Antibody Fv variants against the bacterial ribonuclease VapC

Target sequence: MGLMLNTNVFIHSERSKSQIDFSPWEEYGDVYISAVTVSELLVGVHYADNESRRARRSAFVESILSKVPVLDFNTEVARVHAGLFASLSRQGMMIGAHDLIISATALVHNCAVLTENKNEFERVPGLETILFIKT

Starting Fv, heavy and light chains: VH: QVQLVQSGAEVKKPGASVKVSCKASGYTFTDRVIHWVRQAPGQGLEWMGETVIRSGVATYNEKFKGKATMTRDTSTSTAYMELSSLRSEDTAVYYCTIPYGYSAWLAYWGQGTLVTVSS VL: DIVMTQTPLSLSVTPGQPASISCRSSQSAHNLYKRGALEWYLQKPGQSPKLLIYKVSNRASGVPDRFSGSGSGTGFTLKISRVEAEDVGVYYCFQLRLLTATFGGGTKLEIK

The site on VapC centred on a helical stretch from Ser58 to Lys67 and the loop that follows it. It extended to Phe10 and to a second loop region between Gln19 and Val31. All structures and outcomes here were computed, and none came from an assay. Residues are numbered sequentially along each chain, and antibody residues are labelled heavy or light. Each mutant was built on and compared with the reference, meaning the best design up to that point.

Mutant 1. Light L32A + L98M was expected to weaken the complex greatly. Light Leu32 had rested against target Phe10, Ser13 and Phe22. Light Leu98 had lain against target Phe60, Ser63 and Ile64, with backbone hydrogen bonds to Ser63 and Lys67. The mutant could not be placed reliably on VapC. Alanine shortens one hydrophobic contact and methionine makes the other more flexible, but their effects could not be separated.

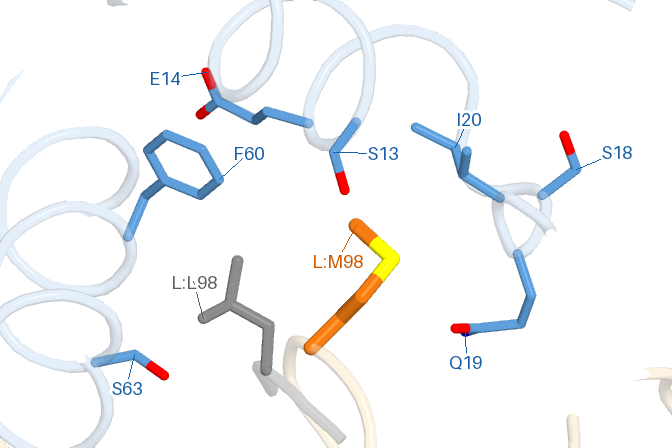
Light L98M, laid onto the reference pose near target Gln19, Phe60 and Ser63, with the old side chain gray, the new one orange and the target blue. The close-ups each come from a single predicted structure, whose polar contacts are dashed; the discussion ignores those that don't recur across predictions.

Mutant 2. Per the model, heavy Y102P + light R97S probably lowered affinity sharply. Heavy Tyr102, in CDR-H3, had covered target Lys67, Val68 and Pro69, while light Arg97, in CDR-L3, had hydrogen-bonded to target Gln19. Both replacements have much less reach, and proline also constrains the backbone. No dependable binding geometry emerged.

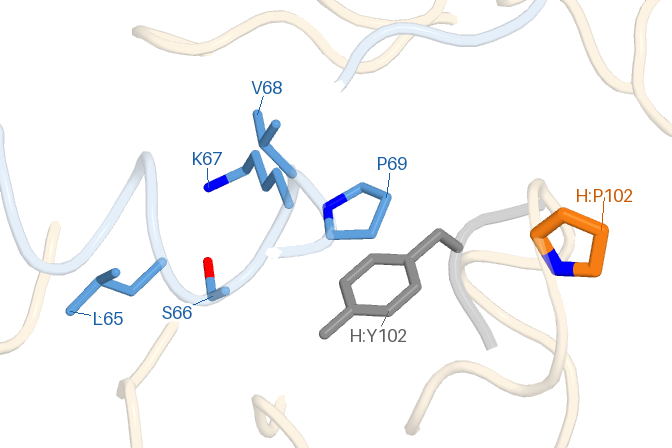
Heavy Y102P, laid onto the reference pose beside target Leu65 to Pro69.

Mutant 3. Heavy T59E probably impaired recognition of VapC severely in the model. Heavy Thr59, in CDR-H2, had only grazed target Ala59, yet the mutant's placement became uncertain. So slight a contact did not explain the result, though added negative charge near the helix bearing target Glu62 may have been unfavorable.

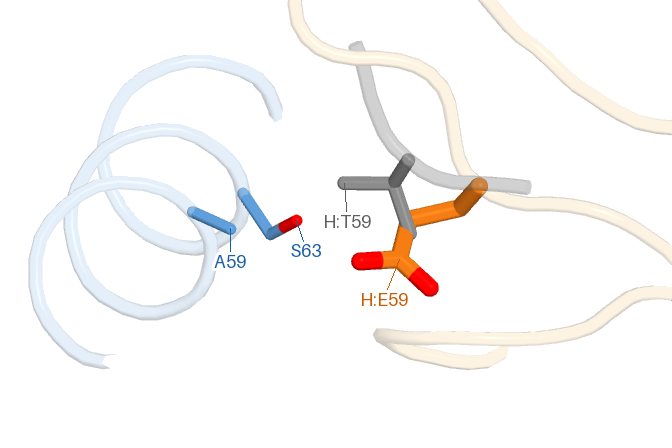
Heavy T59E with target Ala59 and Ser63.

Mutant 4. Heavy E50N + S55K rendered the Fv a far weaker predicted binder. In CDR-H2, heavy Glu50 had formed a salt bridge with target Lys67, and heavy Ser55 a hydrogen bond with target Glu62. The mutant had no well-defined pose. Lysine might in principle pair with Glu62, but any such benefit evidently did not offset replacing both polar partners.

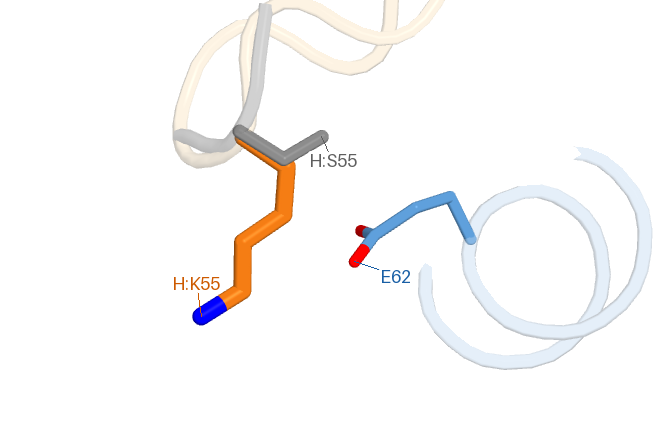
Heavy S55K, laid onto the reference pose next to target Glu62.

Mutant 5. The computed effect of light N31D on binding was roughly neutral. In CDR-L1, the asparagine had brushed target Ile20 and Phe22, and the aspartate brushed only Phe22. This position seemed too peripheral for the charge to matter.

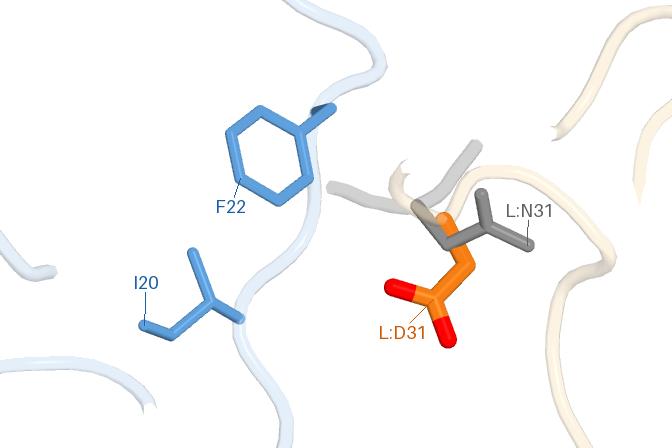
Light N31D with target Ile20 and Phe22.

Mutant 6. Incorporating heavy S55Y + Y102T was predicted to reduce affinity steeply. A bulky ring replaced the small serine bonded to target Glu62, and a short side chain replaced the ring over target Lys67 to Pro69. The complex could not be modelled with confidence, and either change could have been responsible.

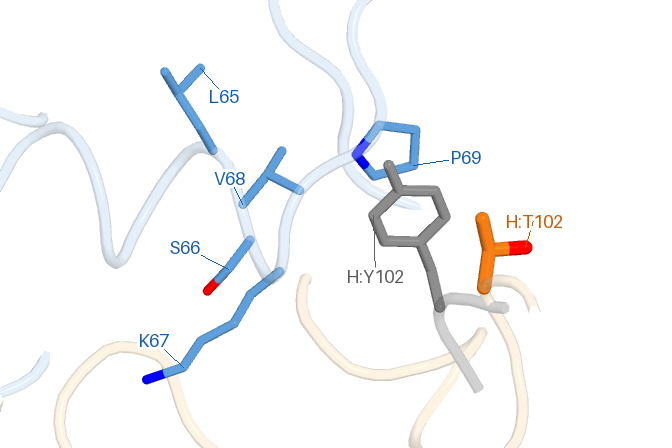
Heavy Y102T with target Leu65 to Pro69.

Mutant 7. Heavy V52Y was expected to strengthen the complex. Heavy Val52, in CDR-H2, had reached only target Glu62, whereas tyrosine lay across Glu62, Ser63 and Ser66. The broader coverage of the helix probably outweighed the loss of the hydrogen bond from light Arg97 to target Gln19. This mutant became the reference.

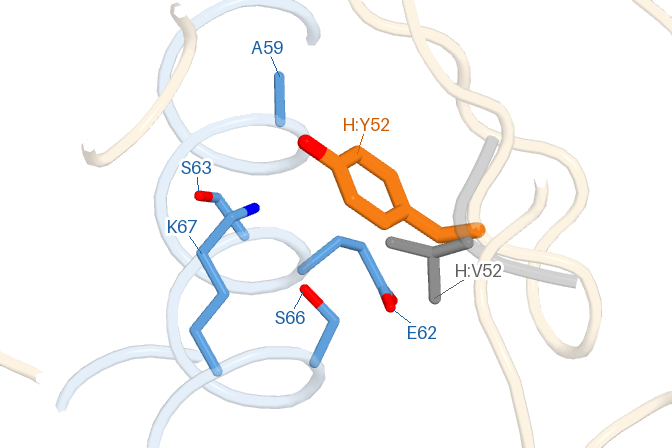
Heavy V52Y with target Ala59, Glu62, Ser63, Ser66 and Lys67.

Mutant 8. Per the model, heavy Y102G probably lowered affinity drastically. In the new reference, heavy Tyr102 spanned target Ser66 to Pro69, and with glycine no reliable pose was found. This single change showed that the position mattered in its own right, presumably because glycine removed the contact surface and loosened CDR-H3.

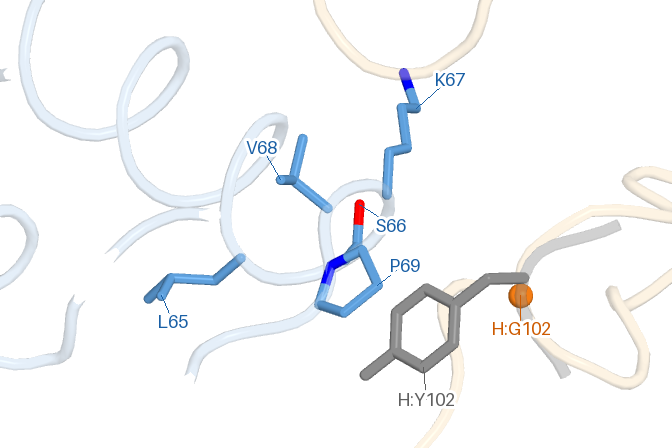
Heavy Y102G with target Leu65 to Pro69.

Mutant 9. Light S28Y probably left modelled recognition intact. Serine at this CDR-L1 position had skimmed target Asp21, and tyrosine skimmed Asp21 and Ser23. The extra bulk apparently found little surface to cover at the rim of the site.

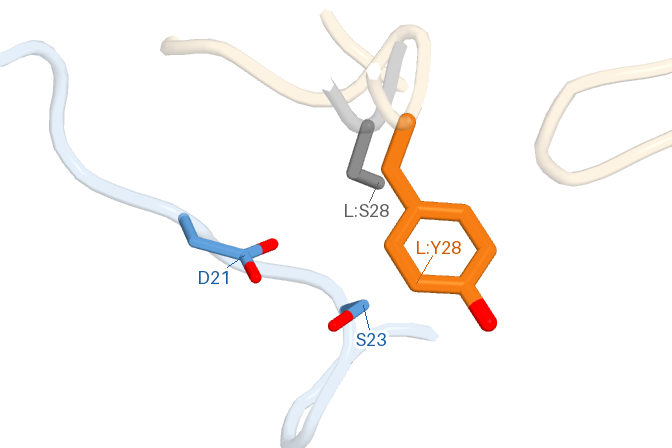
Light S28Y with target Asp21 and Ser23.

Mutant 10. Light L96P rendered the Fv less potent at binding in the prediction. Light Leu96, in CDR-L3, had leaned on target Lys67, while proline kept no consistent contact with VapC. Light Leu99 also lost contact with target Phe60, although light His30 gained contact with target Phe22. Proline may have both uncovered the lysine and distorted the loop.

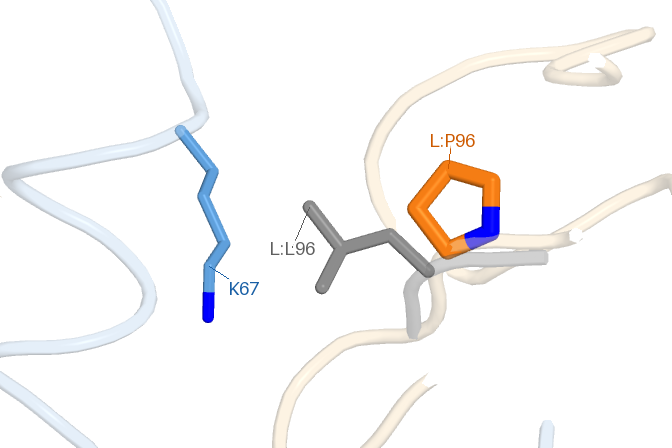
Light L96P with target Lys67.

Mutant 11. The computed effect of light H30Y + K55R was about neutral. Light Tyr30 kept the histidine's contacts with target Ser23 and Glu26, including the hydrogen bond to Glu26, but lost the backbone hydrogen bond with Phe22. Light Arg55, in CDR-L2, formed a salt bridge with target Asp30, which the lysine did not hold steadily in this reference. The gain and loss may have cancelled, or both may have been minor.

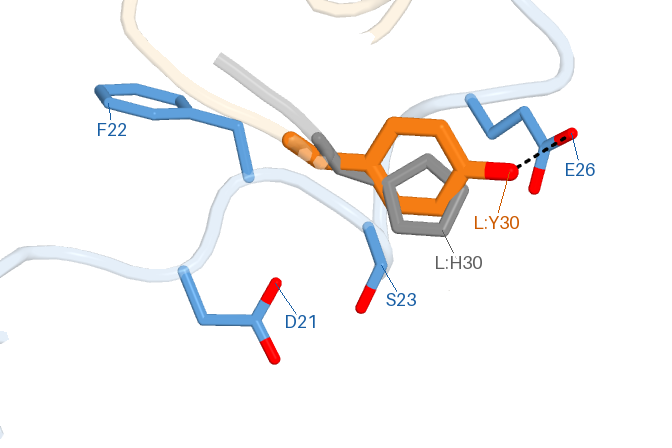
Light H30Y with target Asp21, Phe22, Ser23 and Glu26.

Mutant 12. Incorporating light L96I was predicted to boost affinity. Isoleucine lay against target Lys67 as leucine had, so the direct contact did not explain the gain. Elsewhere, light Arg35 gained a hydrogen bond to the backbone of target Glu26, and the backbone of light Leu98 gained one to target Gln19. Branching closer to the backbone may have settled CDR-L3 in a better shape. This mutant became the reference.

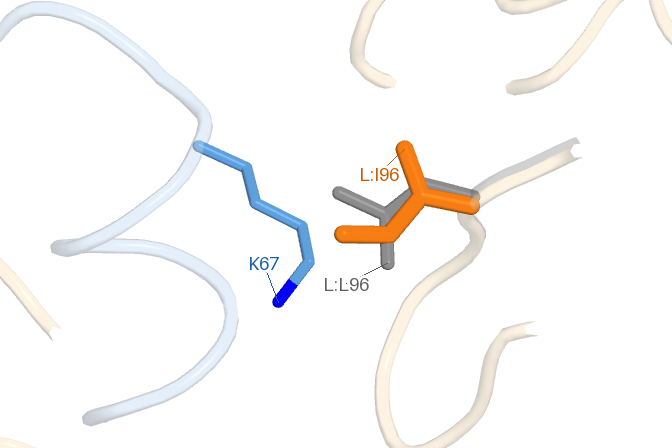
Light L96I with target Lys67.

Mutant 13. Light Y33F + L98I was expected to strengthen the complex. Light Phe33 stayed against target Lys67. Light Ile98 kept the contacts with target Phe60, Ser63 and Ile64 and the backbone hydrogen bond to Gln19. Heavy Tyr102 lost contact with target Ser66, and light Arg35 lost its bond to target Glu26. These contacts did not account for the improvement. Dropping a hydroxyl or reshaping the aliphatic side chain may have refined the fit, but neither change was tried alone. Both were carried into the new reference.

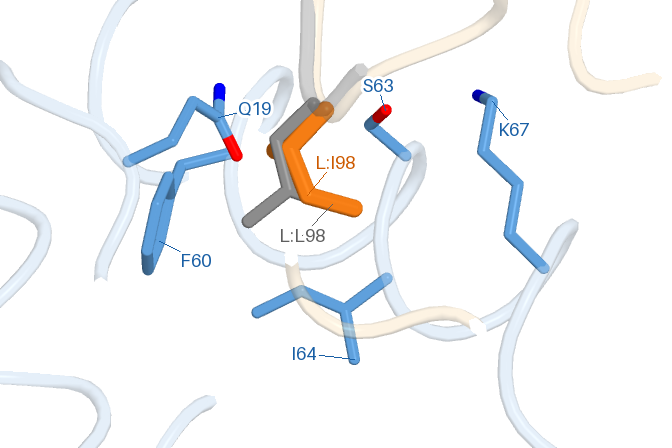
Light L98I with target Gln19, Phe60, Ser63, Ile64 and Lys67.

Mutant 14. Per the model, light K55R probably did not alter affinity appreciably. In this reference, light Lys55 already formed a salt bridge with target Asp30, and arginine preserved it. Either basic side chain appeared to serve.

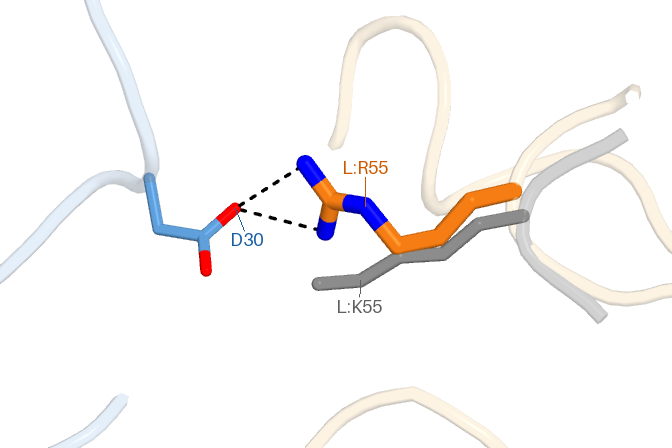
Light K55R with target Asp30.

Mutant 15. Heavy Y102L probably impaired recognition in the model. Leucine retained contact with target Lys67 and Pro69 but not Val68. New contacts from light Leu32 to target Val68 and from light His30 to target Glu26 did not make up the difference. The penalty was milder than with glycine, suggesting that hydrophobic bulk did part of the tyrosine's job.

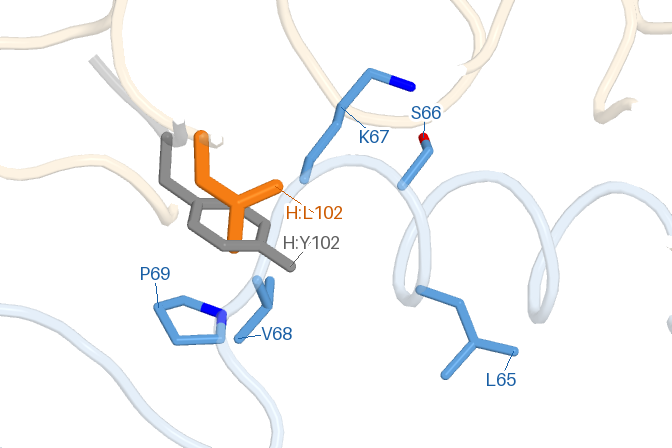
Heavy Y102L with target Leu65 to Pro69.

Mutant 16. Heavy E50H rendered the Fv far less potent at binding, as computed. The salt bridge to target Lys67 became a hydrogen bond. Light Arg97 and Ile98 gained backbone hydrogen bonds to that lysine, and Ile98 gained one to target Ser63. However, Ser63 lost its side-chain contact with light Ile98 and its bond to light Leu99, and the salt bridge from light Lys55 to target Asp30 disappeared. A largely neutral histidine probably could not balance a lysine charge enclosed by nonpolar side chains.

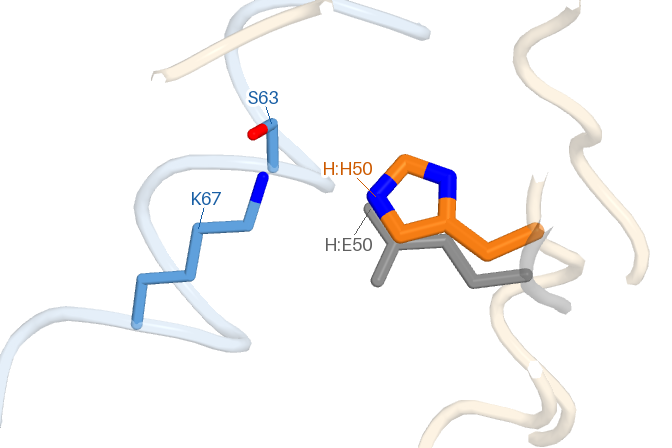
Heavy E50H with target Ser63 and Lys67.

Mutant 17. The predicted effect of light H30N was essentially neutral. Asparagine kept the backbone hydrogen bond with target Phe22 and hydrogen-bonded to target Ser23, which histidine had simply rested against. Light Lys34 also gained contact with Phe22. This loop position appeared to accept several polar side chains, and the reference was retained.

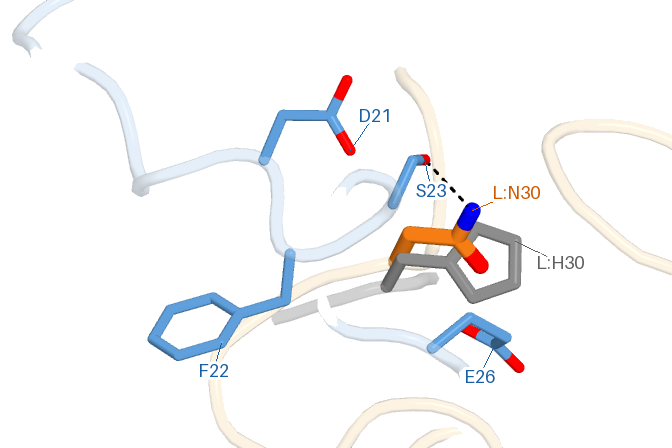
Light H30N with target Asp21, Phe22, Ser23 and Glu26.

The best design overall was mutant 13, carrying heavy V52Y and light Y33F + L96I + L98I. Its interface was modelled with confidence, and its predicted binding was far better than that of the starting Fv.

Final Fv: VH: QVQLVQSGAEVKKPGASVKVSCKASGYTFTDRVIHWVRQAPGQGLEWMGETYIRSGVATYNEKFKGKATMTRDTSTSTAYMELSSLRSEDTAVYYCTIPYGYSAWLAYWGQGTLVTVSS VL: DIVMTQTPLSLSVTPGQPASISCRSSQSAHNLFKRGALEWYLQKPGQSPKLLIYKVSNRASGVPDRFSGSGSGTGFTLKISRVEAEDVGVYYCFQIRILTATFGGGTKLEIK

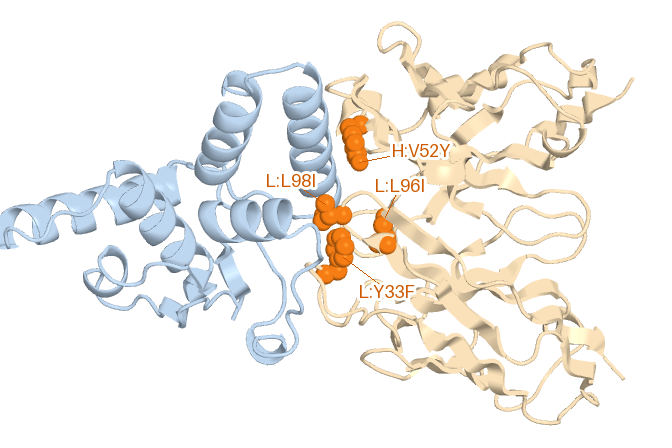
The final complex, with VapC pale blue, the Fv pale orange and the side chains that differ from the start as orange spheres.

The predictions favored a binder built around target Lys67, with an acid at heavy 50 to meet its charge and heavy Trp105, light Phe33 and light Ile96 surrounding its side chain. They favored tyrosine at heavy 102 over target Lys67 to Pro69, and at heavy 52 along target Glu62, Ser63 and Ser66. Isoleucine was preferred to leucine at light 96. The best design also had aliphatic residues at light 98 and 99 against target Phe60, leucine at light 32 against target Phe10 and Phe22, and serine at heavy 55 bonded to target Glu62, although none of these positions was changed alone. Light 28, 30 and 31 tolerated the changes tried, and light 55 accepted either lysine or arginine opposite target Asp30. The predictions argued against removing the acid at heavy 50, shrinking heavy Tyr102, placing proline at light 96 or introducing glutamate at heavy 59.